Interviewer: The starting design is a 68-residue minibinder against 6-carboxy-5,6,7,8-tetrahydropterin synthase from Phycisphaerae.

Target sequence: MPHYELTLLAEFSAAHQLRLPDGSMEPLHGHNWQVEACIEGSGLAVSGWLADFTVLQPQLDAIVAELHDRHLNEHPAFAHINPTTEHVARHIAERLSVGIAHGLRVGWVRVWETRRCAASYHP

Starting binder: GVLSAEEIEESMEELIDKGYSFNKILRIMKRRLGVDNIAEAVDYLNKNLPNFQEFVAEYERRRRRRRR

The two are predicted to dock like this:
């Protein structure tokens, strides 16, 4: 059965401070994160598309806007968990999964902490 | 204008003493520094305010006390 993937992009700016293994905190610093979200499915509409990008993009944009210009350690999603790039990717994937239409699923979310380093979460 | 290190320090002390969340402090400093986003604001503060990380640590100490 054919399988289709749609990729959507977003970005946000935030600060975070990770707890290190020795219990100390690293210095607070910021990143401009790049986000890739993959939506998957197999059933095309009569129109020939898997899903309408103009419907999907605002869903992703709203999720990342809620992270934008924030100190992530103060965000409720990270109150009891280090705001690592891995956990950011998981948070976005989980939030996107709640809103996605039936017949579609989040295949993965990849978050680039820098131009060279990313973490991916596959539900 | 460009804020001096002393002006930045006074701003930080003022905002912390007002009891704002650190998110709000950073957003205010973003505007006062004239930068486009939080990442730039934090980078600027790290480079231009030698005791910035002491403010971060002090804020965390005060926040922990209020949660008790």

How does it sit?

Designer: Every structure and binding effect here is computed, not measured. On the binder's second helix, Phe22 and Asn23 lie against the target's His71 and give backbone hydrogen bonds to its Glu74, while Lys30 forms a salt bridge with its Asp69. Binder Asn37, in a loop, and Ile38 and Ala39, on the third helix, meet the target's strands around Ser13 and Gly30. The target's Leu28, in a loop, is surrounded by binder Phe22, Val42, Phe52 and Val56.

Interviewer: What is your verdict on R67K: a help, a hindrance or neither?

Designer: Neither, by the prediction. Position 67 ends the binder's fourth helix, and neither arginine nor lysine keeps steady contact with the target. The start remains the working design.

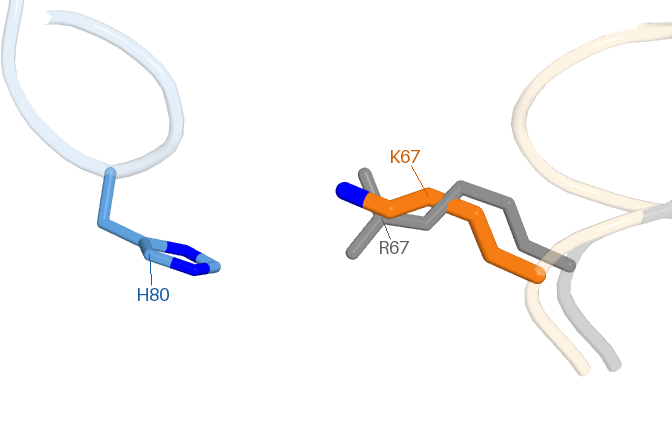
R67K near target His80, with the old side chain gray, the new one orange and target residues blue. These views use one predicted model apiece and draw its polar contacts as dashes; some don't hold up in repeat predictions, and the text doesn't count them.

Interviewer: True or false: with K30Y, the binder is predicted to bind less well.

Designer: False; it does about as well. Tyrosine trades the salt bridge with target Asp69 for a hydrogen bond and contact with the same residue. A positive charge seems optional here, but the lysine stays.

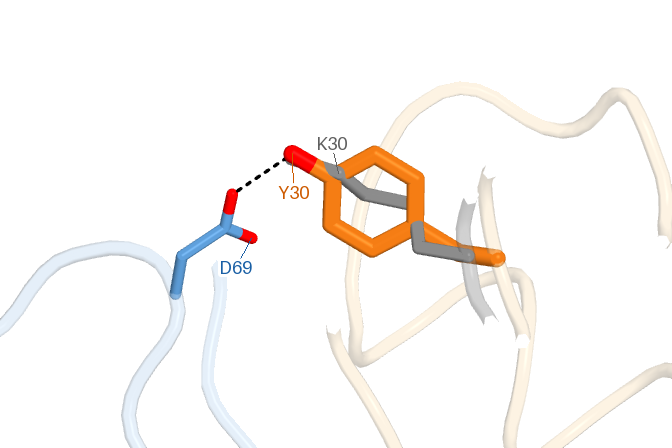
K30Y beside target Asp69.

Interviewer: Would V42F be a step backward?

Designer: Yes, predicted binding worsens greatly. Valine on the third helix fits against target Leu28 and His29, and with phenylalanine the binder has no reliable placement. The ring is probably too big for that space, so valine is kept.

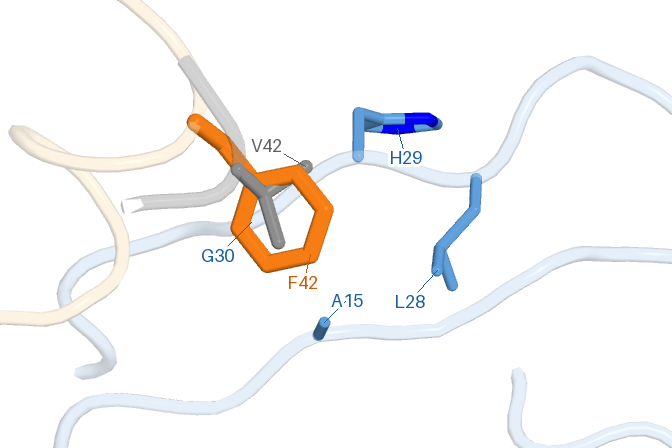
V42F with target Ala15, Leu28, His29 and Gly30.

Interviewer: Does F22L/K30R/R63K help, hinder or do neither?

Designer: Neither, as modelled. Leu22 keeps target His71 but loses Leu28, which binder Leu26 now touches, perhaps in compensation. Arg30 preserves the salt bridge to target Asp69, and position 63 only grazes Glu74 either way. None is carried forward.

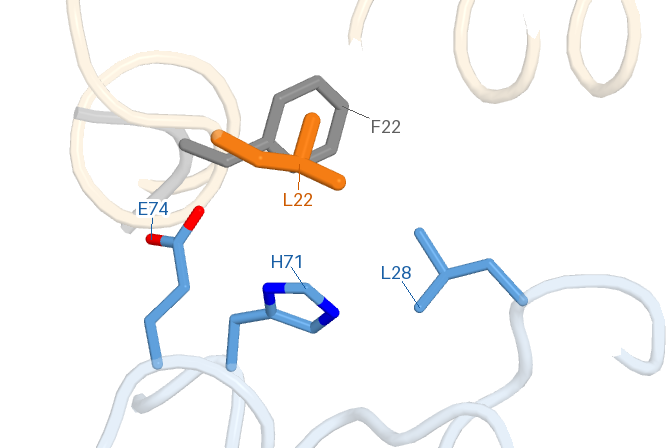
F22L with target Leu28, His71 and Glu74.

Interviewer: True or false: S21H/I38R/R67H weakens predicted binding.

Designer: True, and by a wide margin, with no dependable arrangement of the complex. Binder positions 21 and 67 are peripheral, whereas Ile38 nestles against target Ala14, Ala15 and Asp69. A long, charged arginine there is my main suspect, though the variant doesn't isolate it.

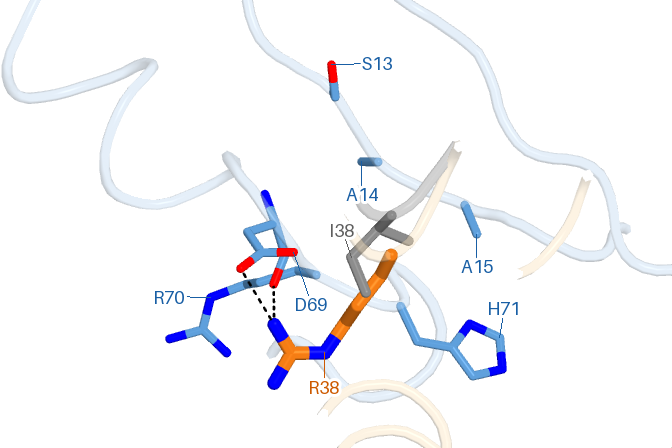
I38R with target Ser13, Ala14, Ala15, Asp69, Arg70 and His71.

Interviewer: Is I38T/A39L/Y59F a step backward?

Designer: Yes, binding is predicted to worsen, and the binder's placement becomes uncertain. Threonine brings a hydroxyl into the hydrophobic contact at 38, and leucine may crowd target Gly30 and His31, where alanine fits closely. Binder Tyr59 only skims target Glu74. The blame can't be divided, and the start still stands.

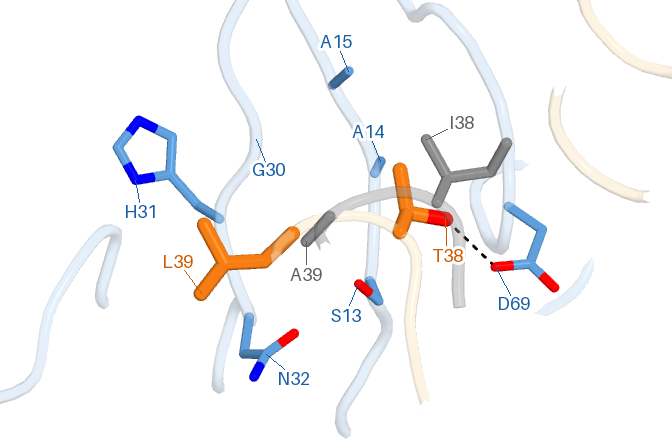
I38T and A39L with target Ser13 to Ala15, Gly30 to Asn32, and Asp69.

Interviewer: Your verdict on F22M?

Designer: A predicted help, and it becomes the working design. Methionine keeps phenylalanine's contacts with target Leu28 and His71 and the backbone bond to Glu74. Binder Ile38 meanwhile exchanges target Ala14 for Arg70. A flexible hydrophobic chain may settle more easily than a ring, though the contacts don't show why.

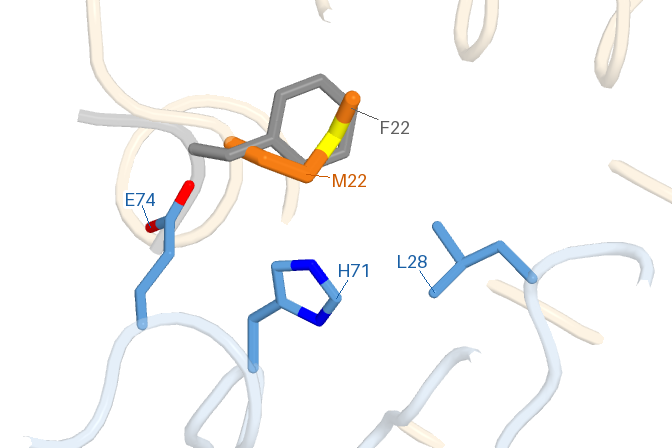
F22M with target Leu28, His71 and Glu74.

Interviewer: True or false: Y44H costs the working design some predicted affinity.

Designer: False; it stays about level. Although position 44 is on the third helix, neither ring makes lasting contact with the target. Binder Ile38 regains target Ala14 without evident benefit, and tyrosine remains.

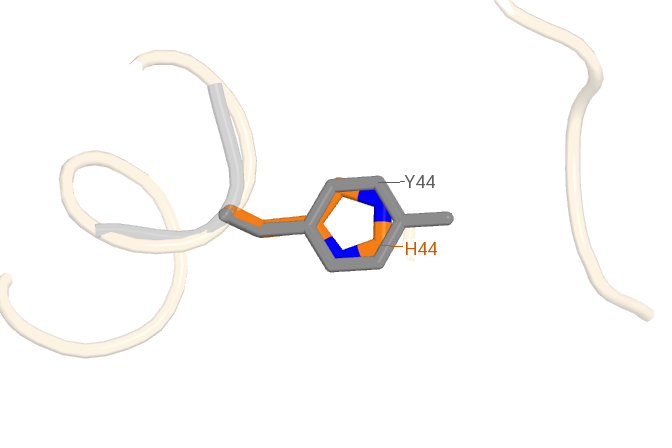
Y44H, with no target residue close enough to draw.

Interviewer: Would N37Q/I38A/Q53R set the binder back?

Designer: Yes, a long way in the prediction, leaving no trustworthy binding position. All three replace interface residues: Asn37 hydrogen-bonds to target Ser13, Ile38 fills the space by Ala15, Asp69 and Arg70, and Gln53 bonds to the backbone of Leu28. Alanine may leave a hollow, but any of them could be responsible.

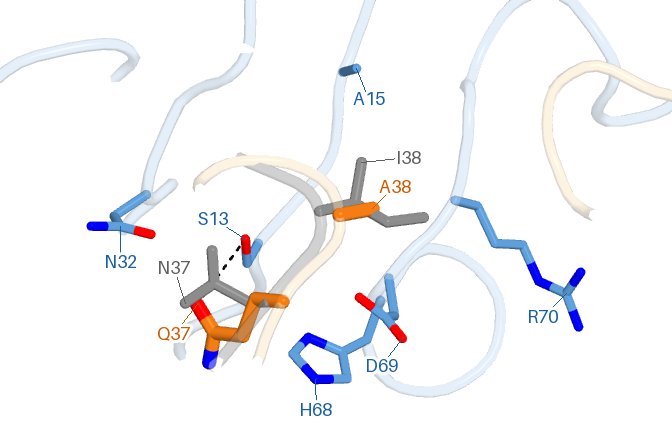
I38A and N37Q with target Ser13, Ala15, Asn32, His68, Asp69 and Arg70.

Interviewer: Is N23G/I38Q a help, a hindrance or neither?

Designer: A hindrance, as computed. Glycine keeps the backbone bond to target Glu74 but gives up asparagine's hold on Arg70 and His71. Gln38 gains hydrogen bonds to target Ser13 and Asp69, yet leaves Ala15 and Arg70. Binder Met22 and Asn46 also let go of target Leu28. The new bonds apparently don't repay those losses, so the variant is dropped.

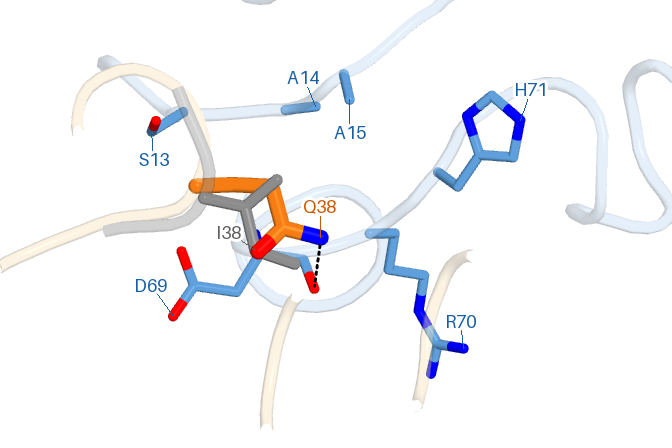
I38Q with target Ser13, Ala14, Ala15, Asp69, Arg70 and His71.

Interviewer: True or false: with N23T/E60R, the binder is expected to hold the target less well.

Designer: False; predicted binding improves, and both join the working design. Thr23 keeps the contact with target Arg70 and the bond to His71's backbone, and adds a side-chain hydrogen bond to Glu74. On the fourth helix, Glu60 had no steady partner, while Arg60 reaches target Met25, albeit near the like-charged Arg19. Either replacement could account for the gain.

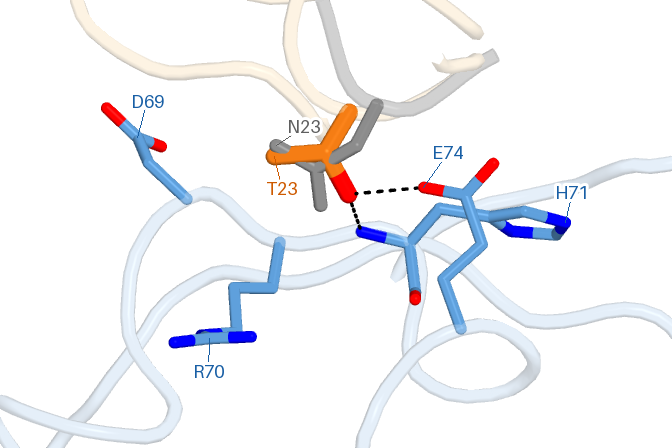
N23T with target Asp69, Arg70, His71 and Glu74.

Interviewer: Would M22Q/N46Q be a step backward?

Designer: No, the prediction is more like standing still. Gln22 loses target Leu28 but hydrogen-bonds to His71 and leans on Glu74. On the third helix, the longer Gln46 loses asparagine's bond to the backbone of target Leu28. Gains and losses may cancel, and neither replacement is adopted.

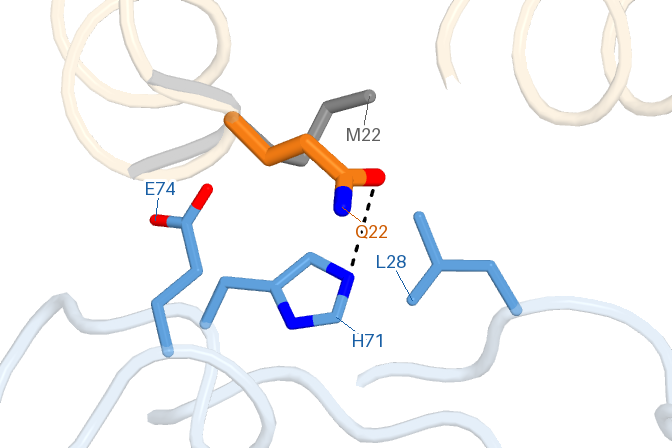
M22Q with target Leu28, His71 and Glu74.

Interviewer: How do you judge M22I/R27D?

Designer: A predicted hindrance. Arg27, on the second helix, hydrogen-bonds to the backbone of target His68 and Asp69, despite sitting near Arg70. Aspartate loses those bonds and puts a negative charge beside Asp69. Ile22 loses target Leu28, but so did leucine and glutamine in variants that held level. I therefore suspect the aspartate, without proof, and both are discarded.

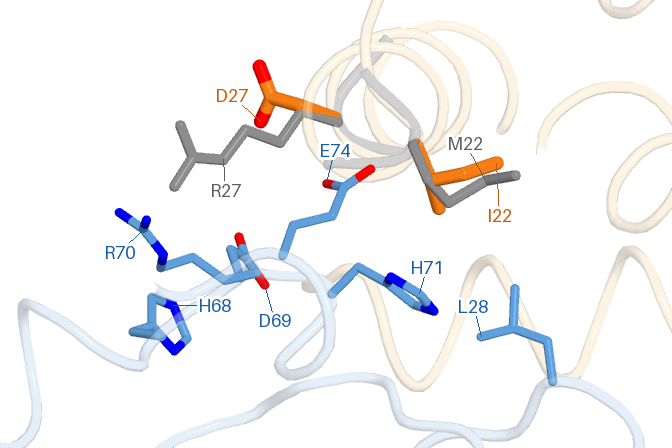
M22I and R27D with target Leu28, His68 to His71, and Glu74.

Interviewer: True or false: S21A lowers predicted affinity.

Designer: False; it is much the same. This loop position just before the second helix only brushes target Glu74, so its hydroxyl seems dispensable. Binder Met22 loses target Leu28 and Ala39 its bond to Ser13, at no clear cost. Serine stays.

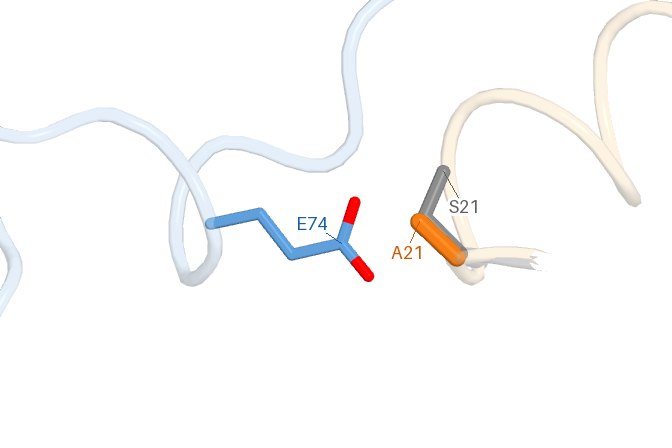
S21A near target Glu74.

Interviewer: Is N37R/A39T a move in the wrong direction?

Designer: Yes, modelled binding worsens, although the contacts look attractive. Arg37 still bonds to target Ser13 and adds a salt bridge with Glu11. Thr39 stays against Gly30 and His31 and bonds to Asn32, but loses the backbone bond to Ser13. The contacts don't explain the decline; larger side chains may simply sit poorly against these strands. Neither is kept.

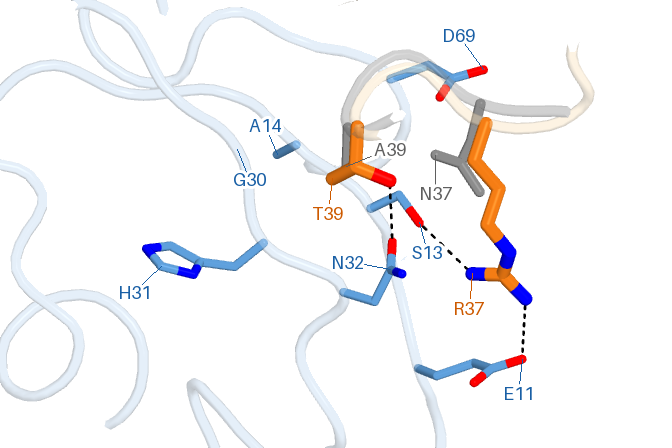
A39T and N37R with target Glu11, Ser13, Ala14, Gly30 to Asn32, and Asp69.

Interviewer: What about I16A/I38V/R62E: help, hindrance or neither?

Designer: A help, the prediction says, and all three enter the working design. Position 16, on the first helix, and position 62, on the fourth, have no steady target contact before or after. Val38 keeps target Ala14 and Asp69, including the backbone bond, while releasing Ala15 and Arg70. Target Leu28 regains binder Val42 but loses Met22. A smaller hydrophobic residue may let the third helix seat better, though indirect effects from the other two remain possible.

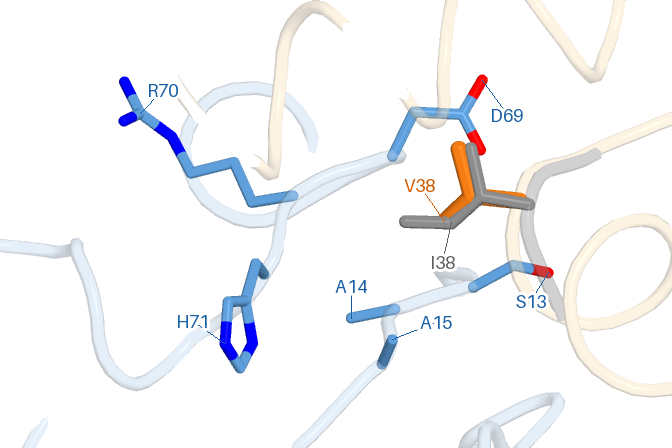
I38V with target Ser13, Ala14, Ala15, Asp69, Arg70 and His71.

Interviewer: True or false: L3M leaves the binder with poorer predicted binding.

Designer: False; it fares about equally. Position 3 is in the binder's opening loop, where neither side chain engages the target steadily. Leucine is retained.

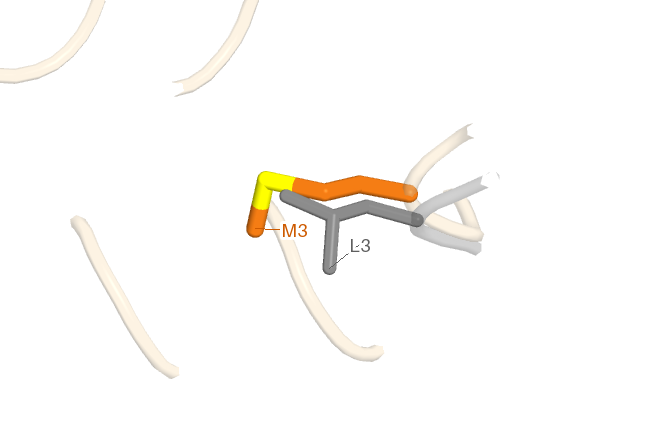
L3M, with no target residue near enough to show.

Interviewer: Would N37H be a step backward?

Designer: Yes, predicted binding falls. In the working design, Asn37 hydrogen-bonds to both Ser13 and Asn32 of the target. Histidine still touches Ser13 but makes neither bond, and the return of binder Ala39's backbone bond to Ser13 doesn't make up the loss. The small amide probably suits this geometry better, and it stays.

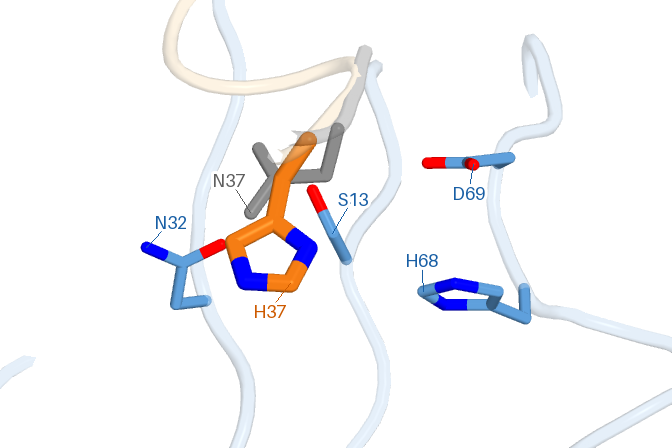
N37H with target Ser13, Asn32, His68 and Asp69.

Interviewer: And your verdict on S21T?

Designer: Neither help nor hindrance is predicted. Threonine, like serine and alanine, hardly reaches target Glu74, so the working design is unchanged.

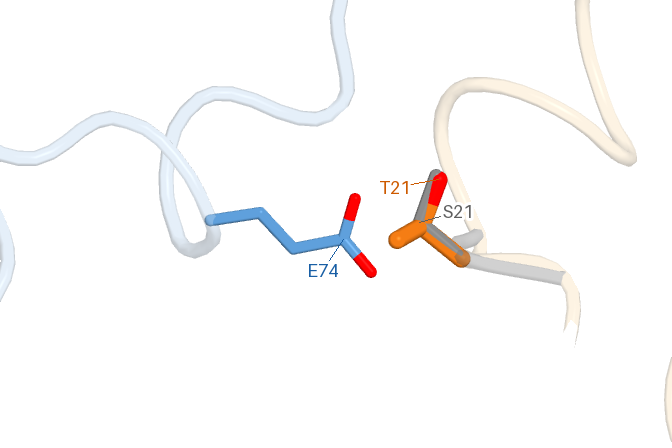
S21T near target Glu74.

Interviewer: Which design comes out best overall?

Designer: The one carrying I16A/F22M/N23T/I38V/E60R/R62E. It is predicted to bind far better than the start, with a confidently modelled interface.

Final sequence: GVLSAEEIEESMEELADKGYSMTKILRIMKRRLGVDNVAEAVDYLNKNLPNFQEFVAEYRRERRRRRR

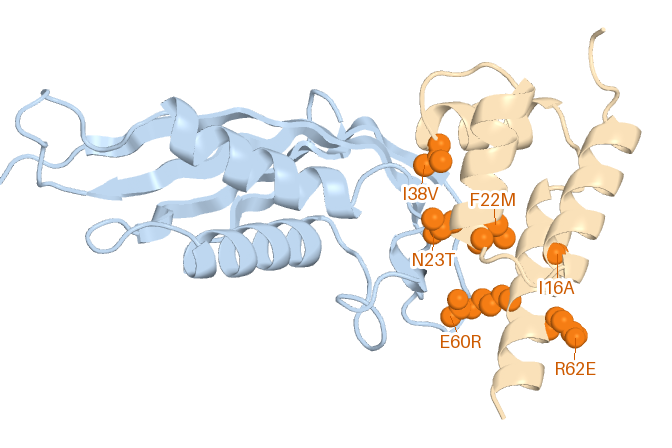
The final complex, with the target pale blue, the binder pale orange and side chains that differ from the start as orange spheres.

Interviewer: So what does this target want from a binder?

Designer: Along the target's stretch from His68 to Glu74, the predictions favor methionine at binder position 22, against His71, and threonine at 23, bonding to His71 and Glu74. They favor arginine at 27 for the backbone of His68 and Asp69, and a partner for Asp69 at 30, where lysine, arginine and tyrosine all serve.

Against the target's strands, they favor compact side chains: asparagine at 37 for Ser13 and Asn32, a branched hydrophobic residue such as valine at 38, and alanine at 39. Around target Leu28, the best design keeps hydrophobic Val42, Phe52 and Val56, with Asn46 and Gln53 bonding to its backbone and Arg60 reaching Met25 nearby.

The clearest things to avoid are phenylalanine at 42 and histidine at 37, each unfavorable on its own. The evidence against polar, charged or tiny residues at 38, larger ones at 39 and an acid at 27 comes only from combined replacements. The changes made at 3, 21, 44 and 67 alone matter little. Overall, the predictions favor a close fit over extra polar contacts from bulkier side chains.